Student: The target is an Aerococcus protein containing an electron transfer flavoprotein alpha subunit C-terminal domain: MERIPGEPQTNQITEVDKVVAVGRGMKMQDNLVHTEKVADLLGAKVGATRPLAENGWYTHDEQIGQSGVTIQPQLLLNFGIAGAIQYTVGMNQAKFVFSVNKDPKAAIFKESDVGYVGDAVAFAKALVKQIESK

The starting minibinder is: MSKKQLEMILELLELIKEVEKEADEPQYVEIDYNSEDGFEARVPEQKSPEETKEKILEALDALYDIVKRELEAL

Modelled complex:
């Protein structure tokens, strides 16, 4: 995973229109390629919950929430995020929120405009397939 | 919302709808879109998988139409 040198300020998720955010529902690090691909195809940047940043999978600047950054994108897609208050205080100003979580009672749905109950990894794969077939 | 924002939402809704069409099993959808009129839909499991999928697609189409009307009003 390599970033373009010399443009660090353009990589901040606090300054972009579209964010794809990932949480523990992505299960394993190997699955993150799917949401990275969604973000690439949609022209979005990727953010993460605190546990994933603490694992070293994402940087502090990509950690959304109380102990990370606060975002207000035009479009936010949440994959596998439960929606604890520590996370939602960092994204509750987003303009349109879509969330995928396997638990129909996940708190994230109370902060979402559209909620889709399902496996986040499977949804990310299917979304890539649909975007690429256009 | 701006024209660009509404267009992004319409594109996303089409993608979500196509994902649901291709899904082996119907998923549960909850919609709570804050527009001028407000739109709320919850599609719990129906008597059959086919009926559940149909209701999910109907709810997504309804939201698409609301967002499209907002775009056309600009």
């Amino acid at each position: 995973m390599e970033r373009i040198p010399g443009e660090p300020q353009t990589n901040q998720i606090t300054e972009v229109d579209k964010v794809v955010a990932v949480g523990r529902g992505m299960k394993m690090q190997d699955n993150l390629v799917h949401t990275e691909k969604v973000a690439d195809l949609l022209g979005a940047k990727v953010g993460a919950t605190r546990p994933l940043a603490e694992n070293g999978w994402y940087t502090h600047d990509e950690q959304i929430g109380q102990s990370g950054v606060t975002i207000q994108p035009q479009l936010l897609l949440n994959f596998g995020i439960a929606g604890a208050i520590q996370y939602t205080v960092g994204m509750n100003q987003a303009k349109f929120v879509f969330s995928v979580n396997k638990d129909p009672k996940a708190a994230i749905f109370k902060e979402s405009d559209v909620g889709y109950v399902g496996d986040a990894v499977a949804f990310a794969k299917a979304l890539v397939k649909q975007i690429e077939s256009k | 919302m701006s024209k660009k924002q509404l267009e992004m939402i319409l594109e996303l809704l089409e993608l979500i709808k196509e994902v649901e069409k291709e899904a082996d099993e119907p998923q549960y959808v909850e919609i709570d879109y804050n527009s001028e009129d407000g739109f709320e839909a919850r599609v719990p499991e129906q008597k059959s998988p086919e009926e559940t999928k149909e209701k999910i697609l109907e709810a997504l189409d309804a939201l698409y139409d609301i967002v499209k009307r907002e775009l056309e009003a600009l």

How does it sit?

Tutor: Its first helix lays Ile9, Leu12, Leu15, Ile16 and Val19 against a hydrophobic target surface that includes Phe96, Phe98, Phe123 and Leu127. Its first strand forms backbone hydrogen bonds with target Asp113, Gly115 and Val117. All structures and outcomes here are computed, not measured.

Student: Binder Ile16 rests on target Phe98 and Tyr116. What does I16M do to binding?

Tutor: Decline, and a large one is predicted. No reliable pose emerges, so contacts cannot explain it, though methionine may be too long. The start remains the parent, our best design so far.

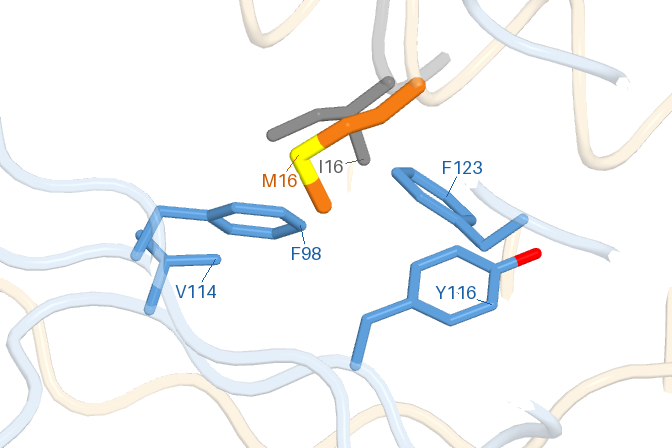
I16M, with the old side chain gray, the new one orange, and target Phe98, Val114, Tyr116 and Phe123 blue. The close-ups each come from a single predicted structure, whose polar contacts are dashed; the text goes by what most predictions agree on, which may be fewer bonds.

Student: Binder Glu20 hydrogen-bonds to target Tyr116, and binder Tyr33 meets target Phe96. Is binding lower or higher after E20S with Y33F?

Tutor: Much lower, as modelled. Phe33 keeps its contact, but Ser20 only grazes target Tyr116, which also loses binder Ile16 and Val29. That loosening may be responsible, though neither mutation is isolated.

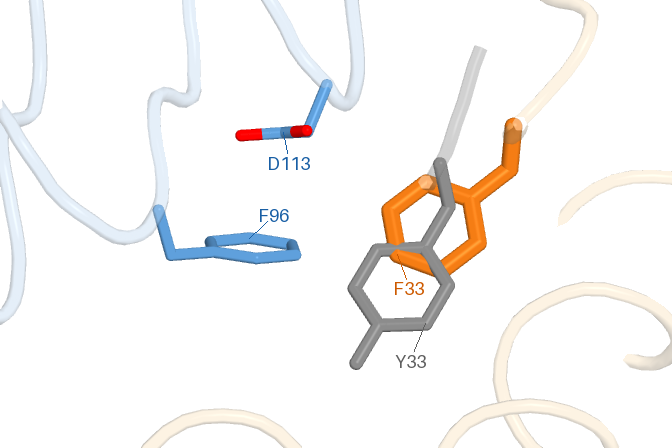
Y33F beside target Phe96 and Asp113.

Student: Binder Gln27, in a loop, lies against target Tyr116 and Val117. What consequence does Q27G have?

Tutor: Predicted binding becomes stronger. Glycine hardly reaches either, but binder Ile16 trades target Tyr116 for Phe123, and binder Val19 gains target Gln130. A more flexible loop may let the helix settle. This becomes the parent.

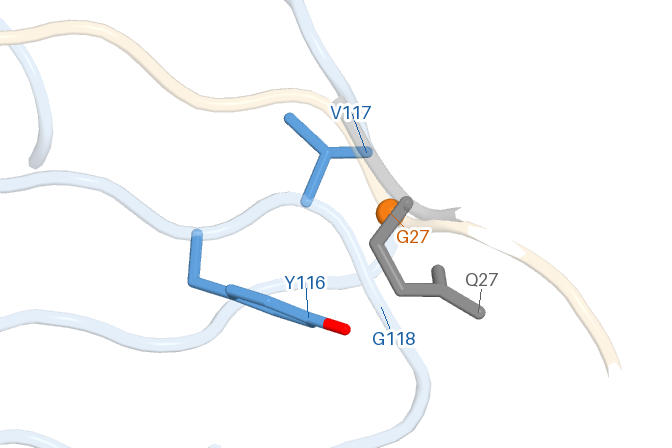
Q27G beside target Tyr116, Val117 and Gly118.

Student: Binder Gln5 touches target Gln74, while binder Gly27 makes little contact. Does Q5Y with G27V weaken or strengthen binding?

Tutor: It weakens predicted binding sharply. Yet Tyr5 contacts target Gln74, Lys95 and Phe96 and hydrogen-bonds to the Lys95 backbone, while Val27 meets target Val117. Valine may restrict the loop, but either mutation could be responsible.

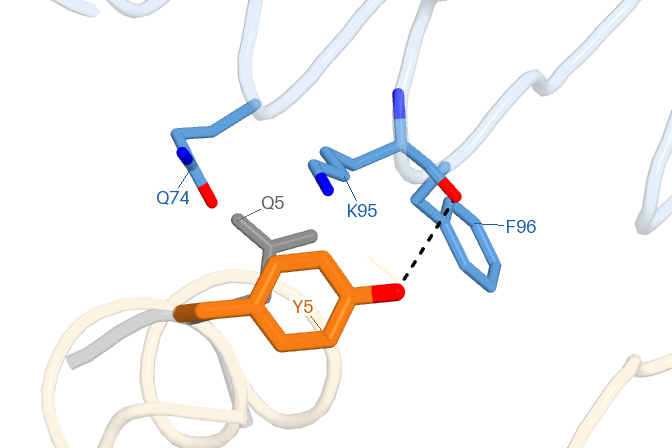
Q5Y beside target Gln74, Lys95 and Phe96.

Student: Binder Glu18 leans on target Gln130. Would E18G be worth keeping?

Tutor: Not especially; predicted binding barely changes, so the parent stays. The glycine backbone hydrogen-bonds to Gln130, perhaps compensating for the missing side chain. Binder Lys4 loses its salt bridge to target Asp17.

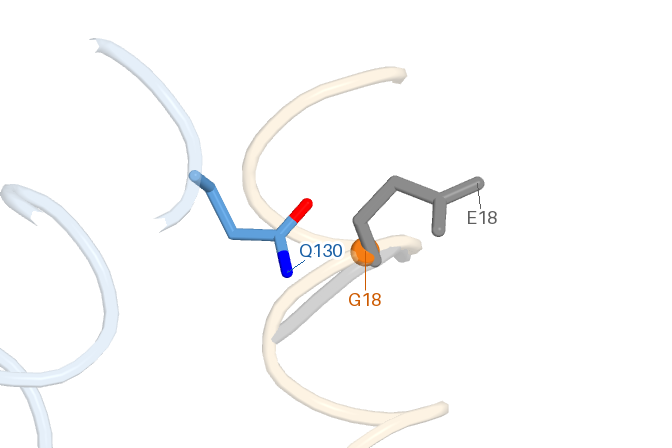
E18G beside target Gln130.

Student: Binder Ile16 sits against target Phe98 and Phe123, and binder Glu22 skims target Gln130. Does I16Y with E22Y damage the interface?

Tutor: Yes, binding is expected to suffer greatly. Tyr16 adds target Val114 and Tyr116, Tyr22 remains peripheral, and binder Leu15 loses target Gln130. Crowding at position 16 would fit the methionine result, although this trial cannot separate the mutations.

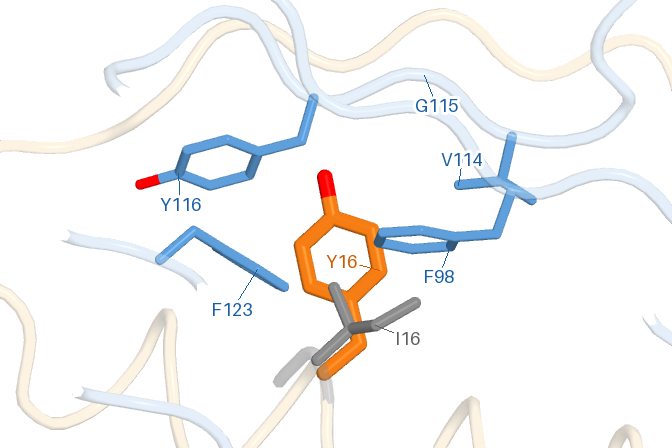
I16Y among target Phe98, Val114, Tyr116 and Phe123.

Student: Binder Val19 nestles against target Phe123, Ala126, Leu127 and Gln130. How would you sum up V19L?

Tutor: A predicted decline. Leucine keeps those contacts except Gln130, and binder Ile16 loses target Phe123. The larger side chain may prop the helix away.

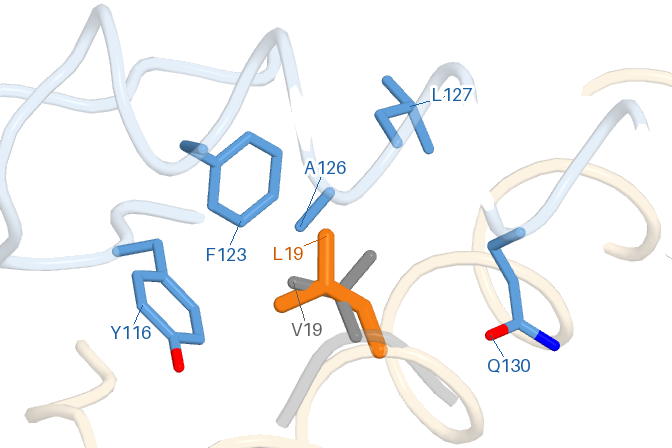
V19L beside target Phe123, Ala126, Leu127 and Gln130.

Student: Returning to binder Glu18, which touches target Gln130, is binding lower or higher after E18T?

Tutor: Far lower, by prediction. Threonine still touches Gln130, so the contacts offer no explanation. Its branching near the backbone may fit poorly here. Low helix preference alone seems insufficient, since glycine is tolerated.

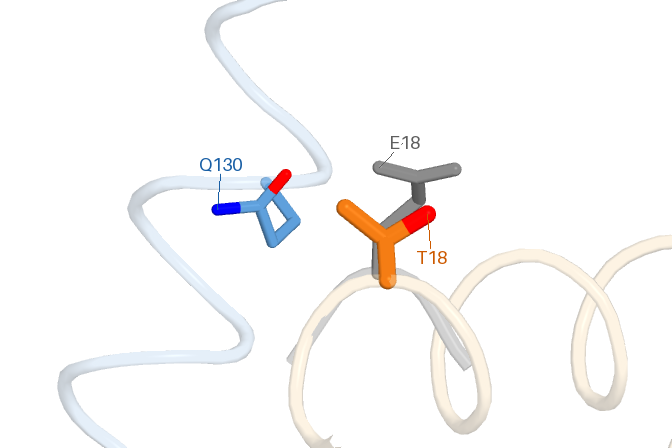
E18T beside target Gln130.

Student: Binder Tyr28 touches target Pro104 and Val117, pairing backbones with the latter. Binder Leu63, in the second helix, brushes target Val114. What follows from Y28V with L63E?

Tutor: Computed binding becomes much weaker. Val28 makes only glancing contact and Glu63 none that lasts. Binder Asp32 also loses its backbone bond to target Asp113, and binder Tyr33 leaves target Phe96. The strand appears to peel away, through either mutation or both.

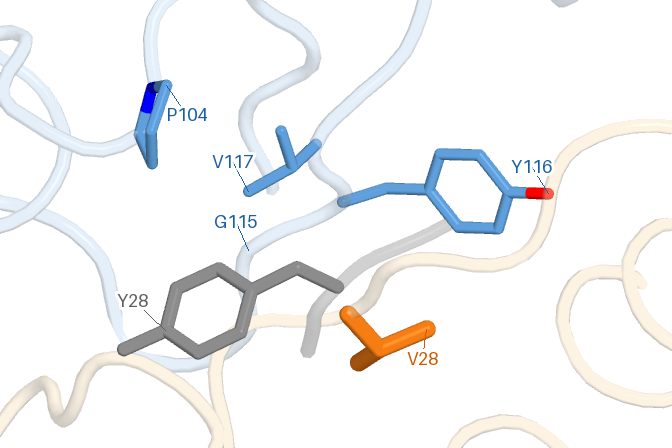
Y28V beside target Pro104, Gly115, Tyr116 and Val117.

Student: Binder Val19 faces the patch around target Ala126 and Leu127. Does V19I weaken or strengthen binding?

Tutor: It weakens it, in the prediction. Isoleucine keeps valine's partners, but binder Lys4, Met8 and Ile16 lose target Asp17, Gln74 and Phe123, respectively. As with leucine, one extra carbon seems too much.

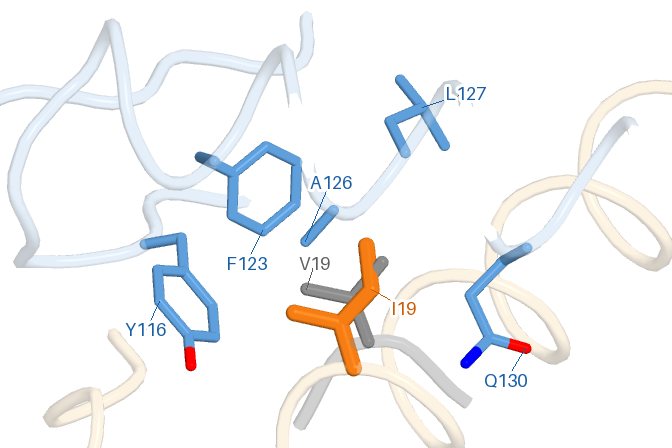
V19I beside target Phe123, Ala126, Leu127 and Gln130.

Student: Binder Val29, on the strand, presses against target Tyr116. Is V29H worth adopting?

Tutor: No, predicted binding falls steeply. Histidine finds no stable contact and the pose shifts. Binder Tyr28 loses its packing and backbone bond with target Val117, and binder Lys4 its salt bridge. A larger, polar ring probably suits this hydrophobic spot poorly.

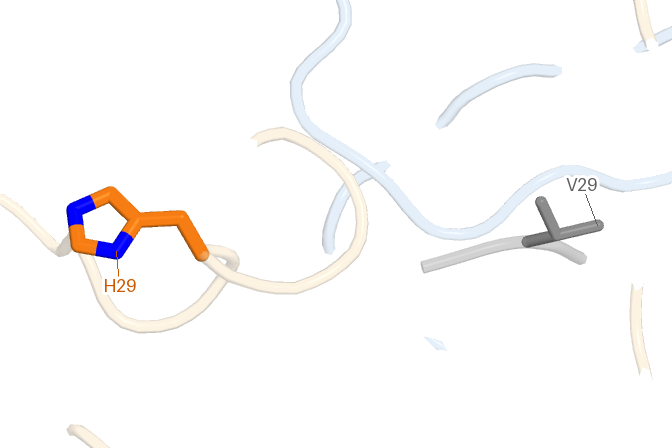
V29H, with the old binder laid onto the new pose.

Student: Binder Leu12 reaches target Leu75, Leu77 and Phe98. Does L12V harm the interface?

Tutor: No, binding is expected to hold, though the parent stays. Valine retains only Leu75, while binder Ile31 picks up target Val114, possibly offsetting the loss.

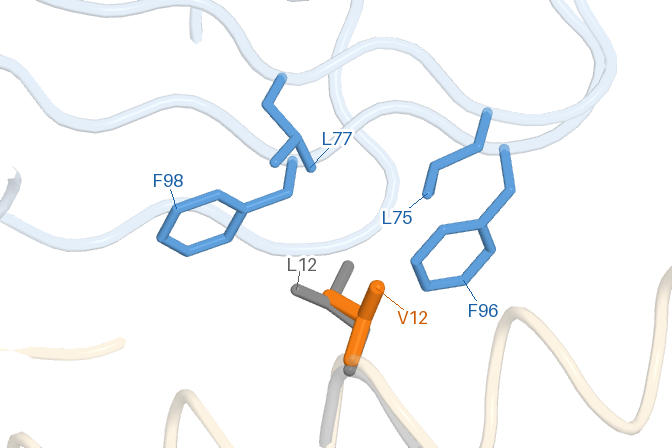
L12V beside target Leu75, Leu77, Phe96 and Phe98.

Student: Binder Lys4 forms that salt bridge with target Asp17. Briefly, what effect does K4E have?

Tutor: Essentially none is predicted, and it is not carried forward. Glutamate makes no lasting target contact, suggesting that the bridge contributes little, as is common for charges exposed to water.

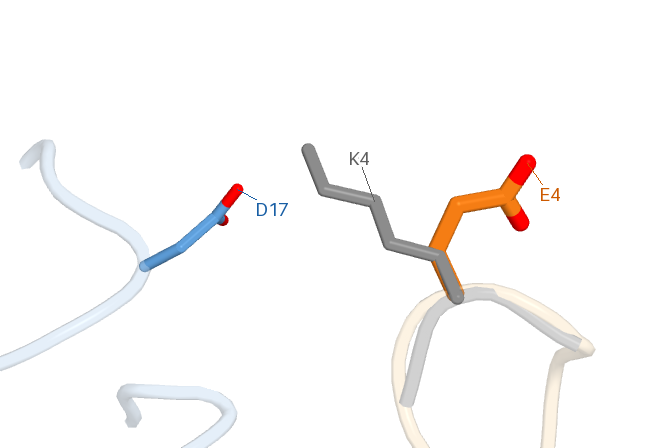
K4E beside target Asp17.

Student: Binder Gln5 touches target Gln74, and binder Asp32 pairs backbones with target Asp113. Is binding lower or higher after Q5T with D32N?

Tutor: Higher, as computed, making this the parent. Thr5 adds a hydrogen bond to target Gln74, Asn32 keeps the backbone bond, and binder Tyr33 gains target Asp113. Binder Met8 and Ile16 lose target Gln74 and Phe123, respectively. The new bond could help, as could removing a negative charge near an aspartate, but neither mutation earns separate credit.

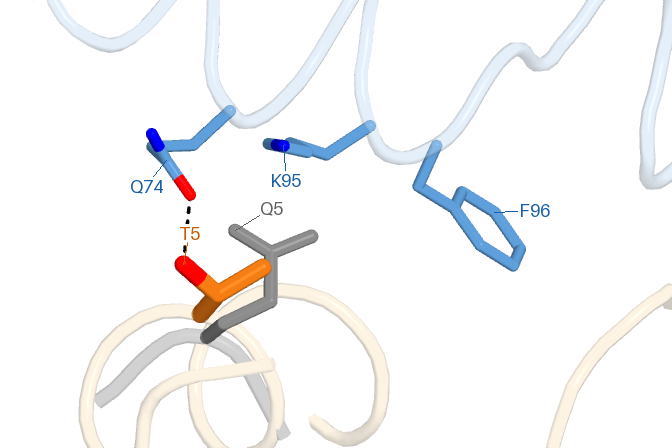
Q5T beside target Gln74, Lys95 and Phe96.

Student: Binder Tyr28 holds target Val117, while the binder's terminal Leu74 has no steady partner. What do Y28P and L74A do together?

Tutor: Predicted binding is about unchanged, so the parent stands. Pro28 keeps the packing and backbone bond, presumably through its carbonyl, since proline lacks an amide hydrogen. That may be why the ring is dispensable. Ala74 stays unengaged, and binder Leu12 loses target Phe98.

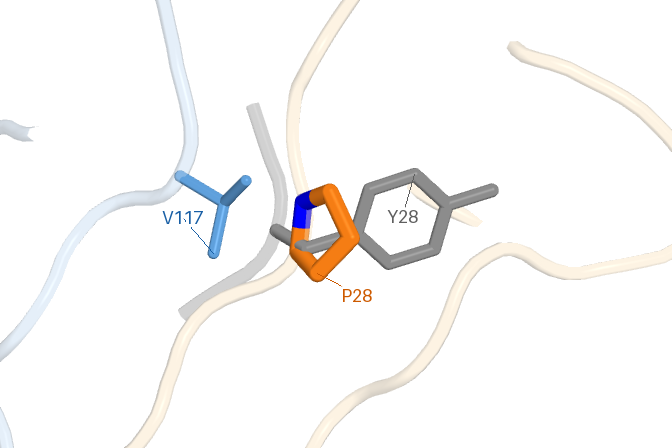
Y28P beside target Val117.

Student: At that same contact between binder Tyr28 and target Val117, does Y28W weaken or strengthen binding?

Tutor: It weakens modelled binding. Tryptophan preserves both packing and backbone bond, but binder Tyr33 loses target Asp113. Its bulk may disturb the strand, though the contacts give little evidence.

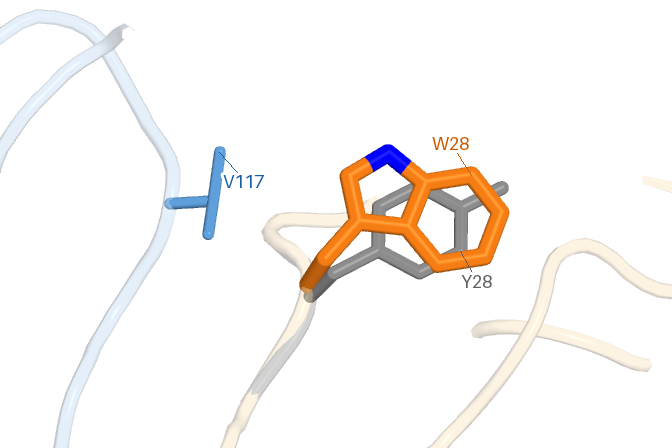
Y28W beside target Val117.

Student: Binder Ile16 now touches target Phe98, and binder Glu18 target Gln130. Would I16V with E18G be worth keeping?

Tutor: Not particularly; expected binding hardly moves. Val16 touches target Phe98 and Tyr116, the Gly18 backbone bonds to target Gln130, and binder Leu12 loses target Leu75. Position 16 seems to accept shrinking more readily than lengthening.

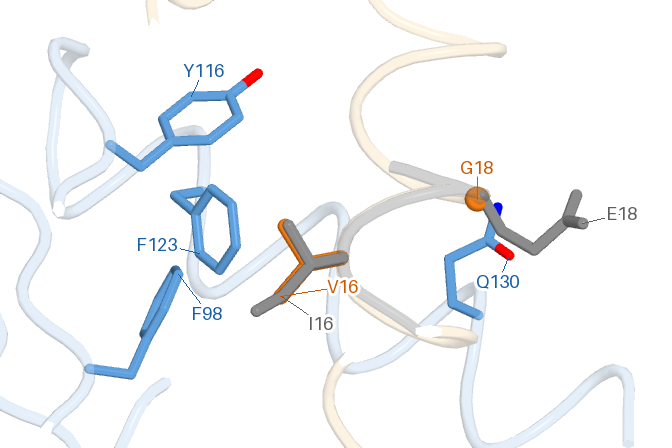
I16V and E18G beside target Phe98, Tyr116, Phe123 and Gln130.

Student: Which design is best overall?

Tutor: The one carrying Q5T, Q27G and D32N. It has a confidently modelled interface and is predicted to bind far better than the start: MSKKTLEMILELLELIKEVEKEADEPGYVEINYNSEDGFEARVPEQKSPEETKEKILEALDALYDIVKRELEAL

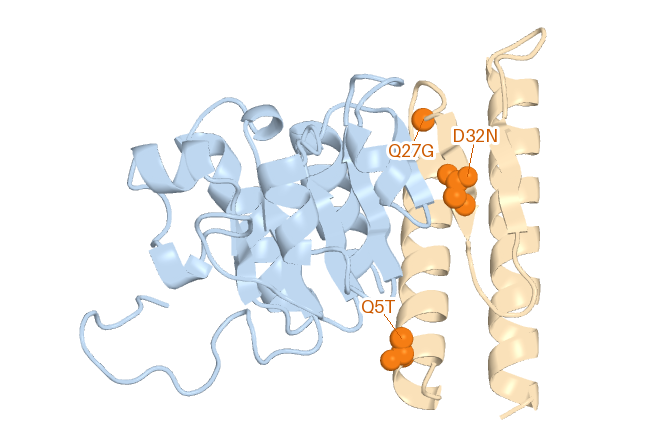
The final complex, with the target pale blue, the binder pale orange and side chains that differ from the start as orange spheres.

Student: What does this target want from a binder?

Tutor: The predictions favor a helix presenting aliphatic side chains at binder positions 9, 12, 15, 16 and 19 to the target's hydrophobic surface. Size matters: valine is preferred at 19, isoleucine or valine suits 16, and leucine or valine suits 12.

They also favor a strand whose positions 28, 30 and 32 pair backbones with target Val117, Gly115 and Asp113, with binder Val29 and probably Glu20 holding target Tyr116. Glycine suits the binder's loop at 27, and neutral, polar Thr5 and Asn32 are favored as a pair. The charge at binder position 4 seems to matter little.

On the binder, they disfavor longer or bulkier residues at 16 and 19, threonine at 18, tryptophan at 28 and histidine at 29. A snug helix and intact strand pairing appear to count for more than added contacts.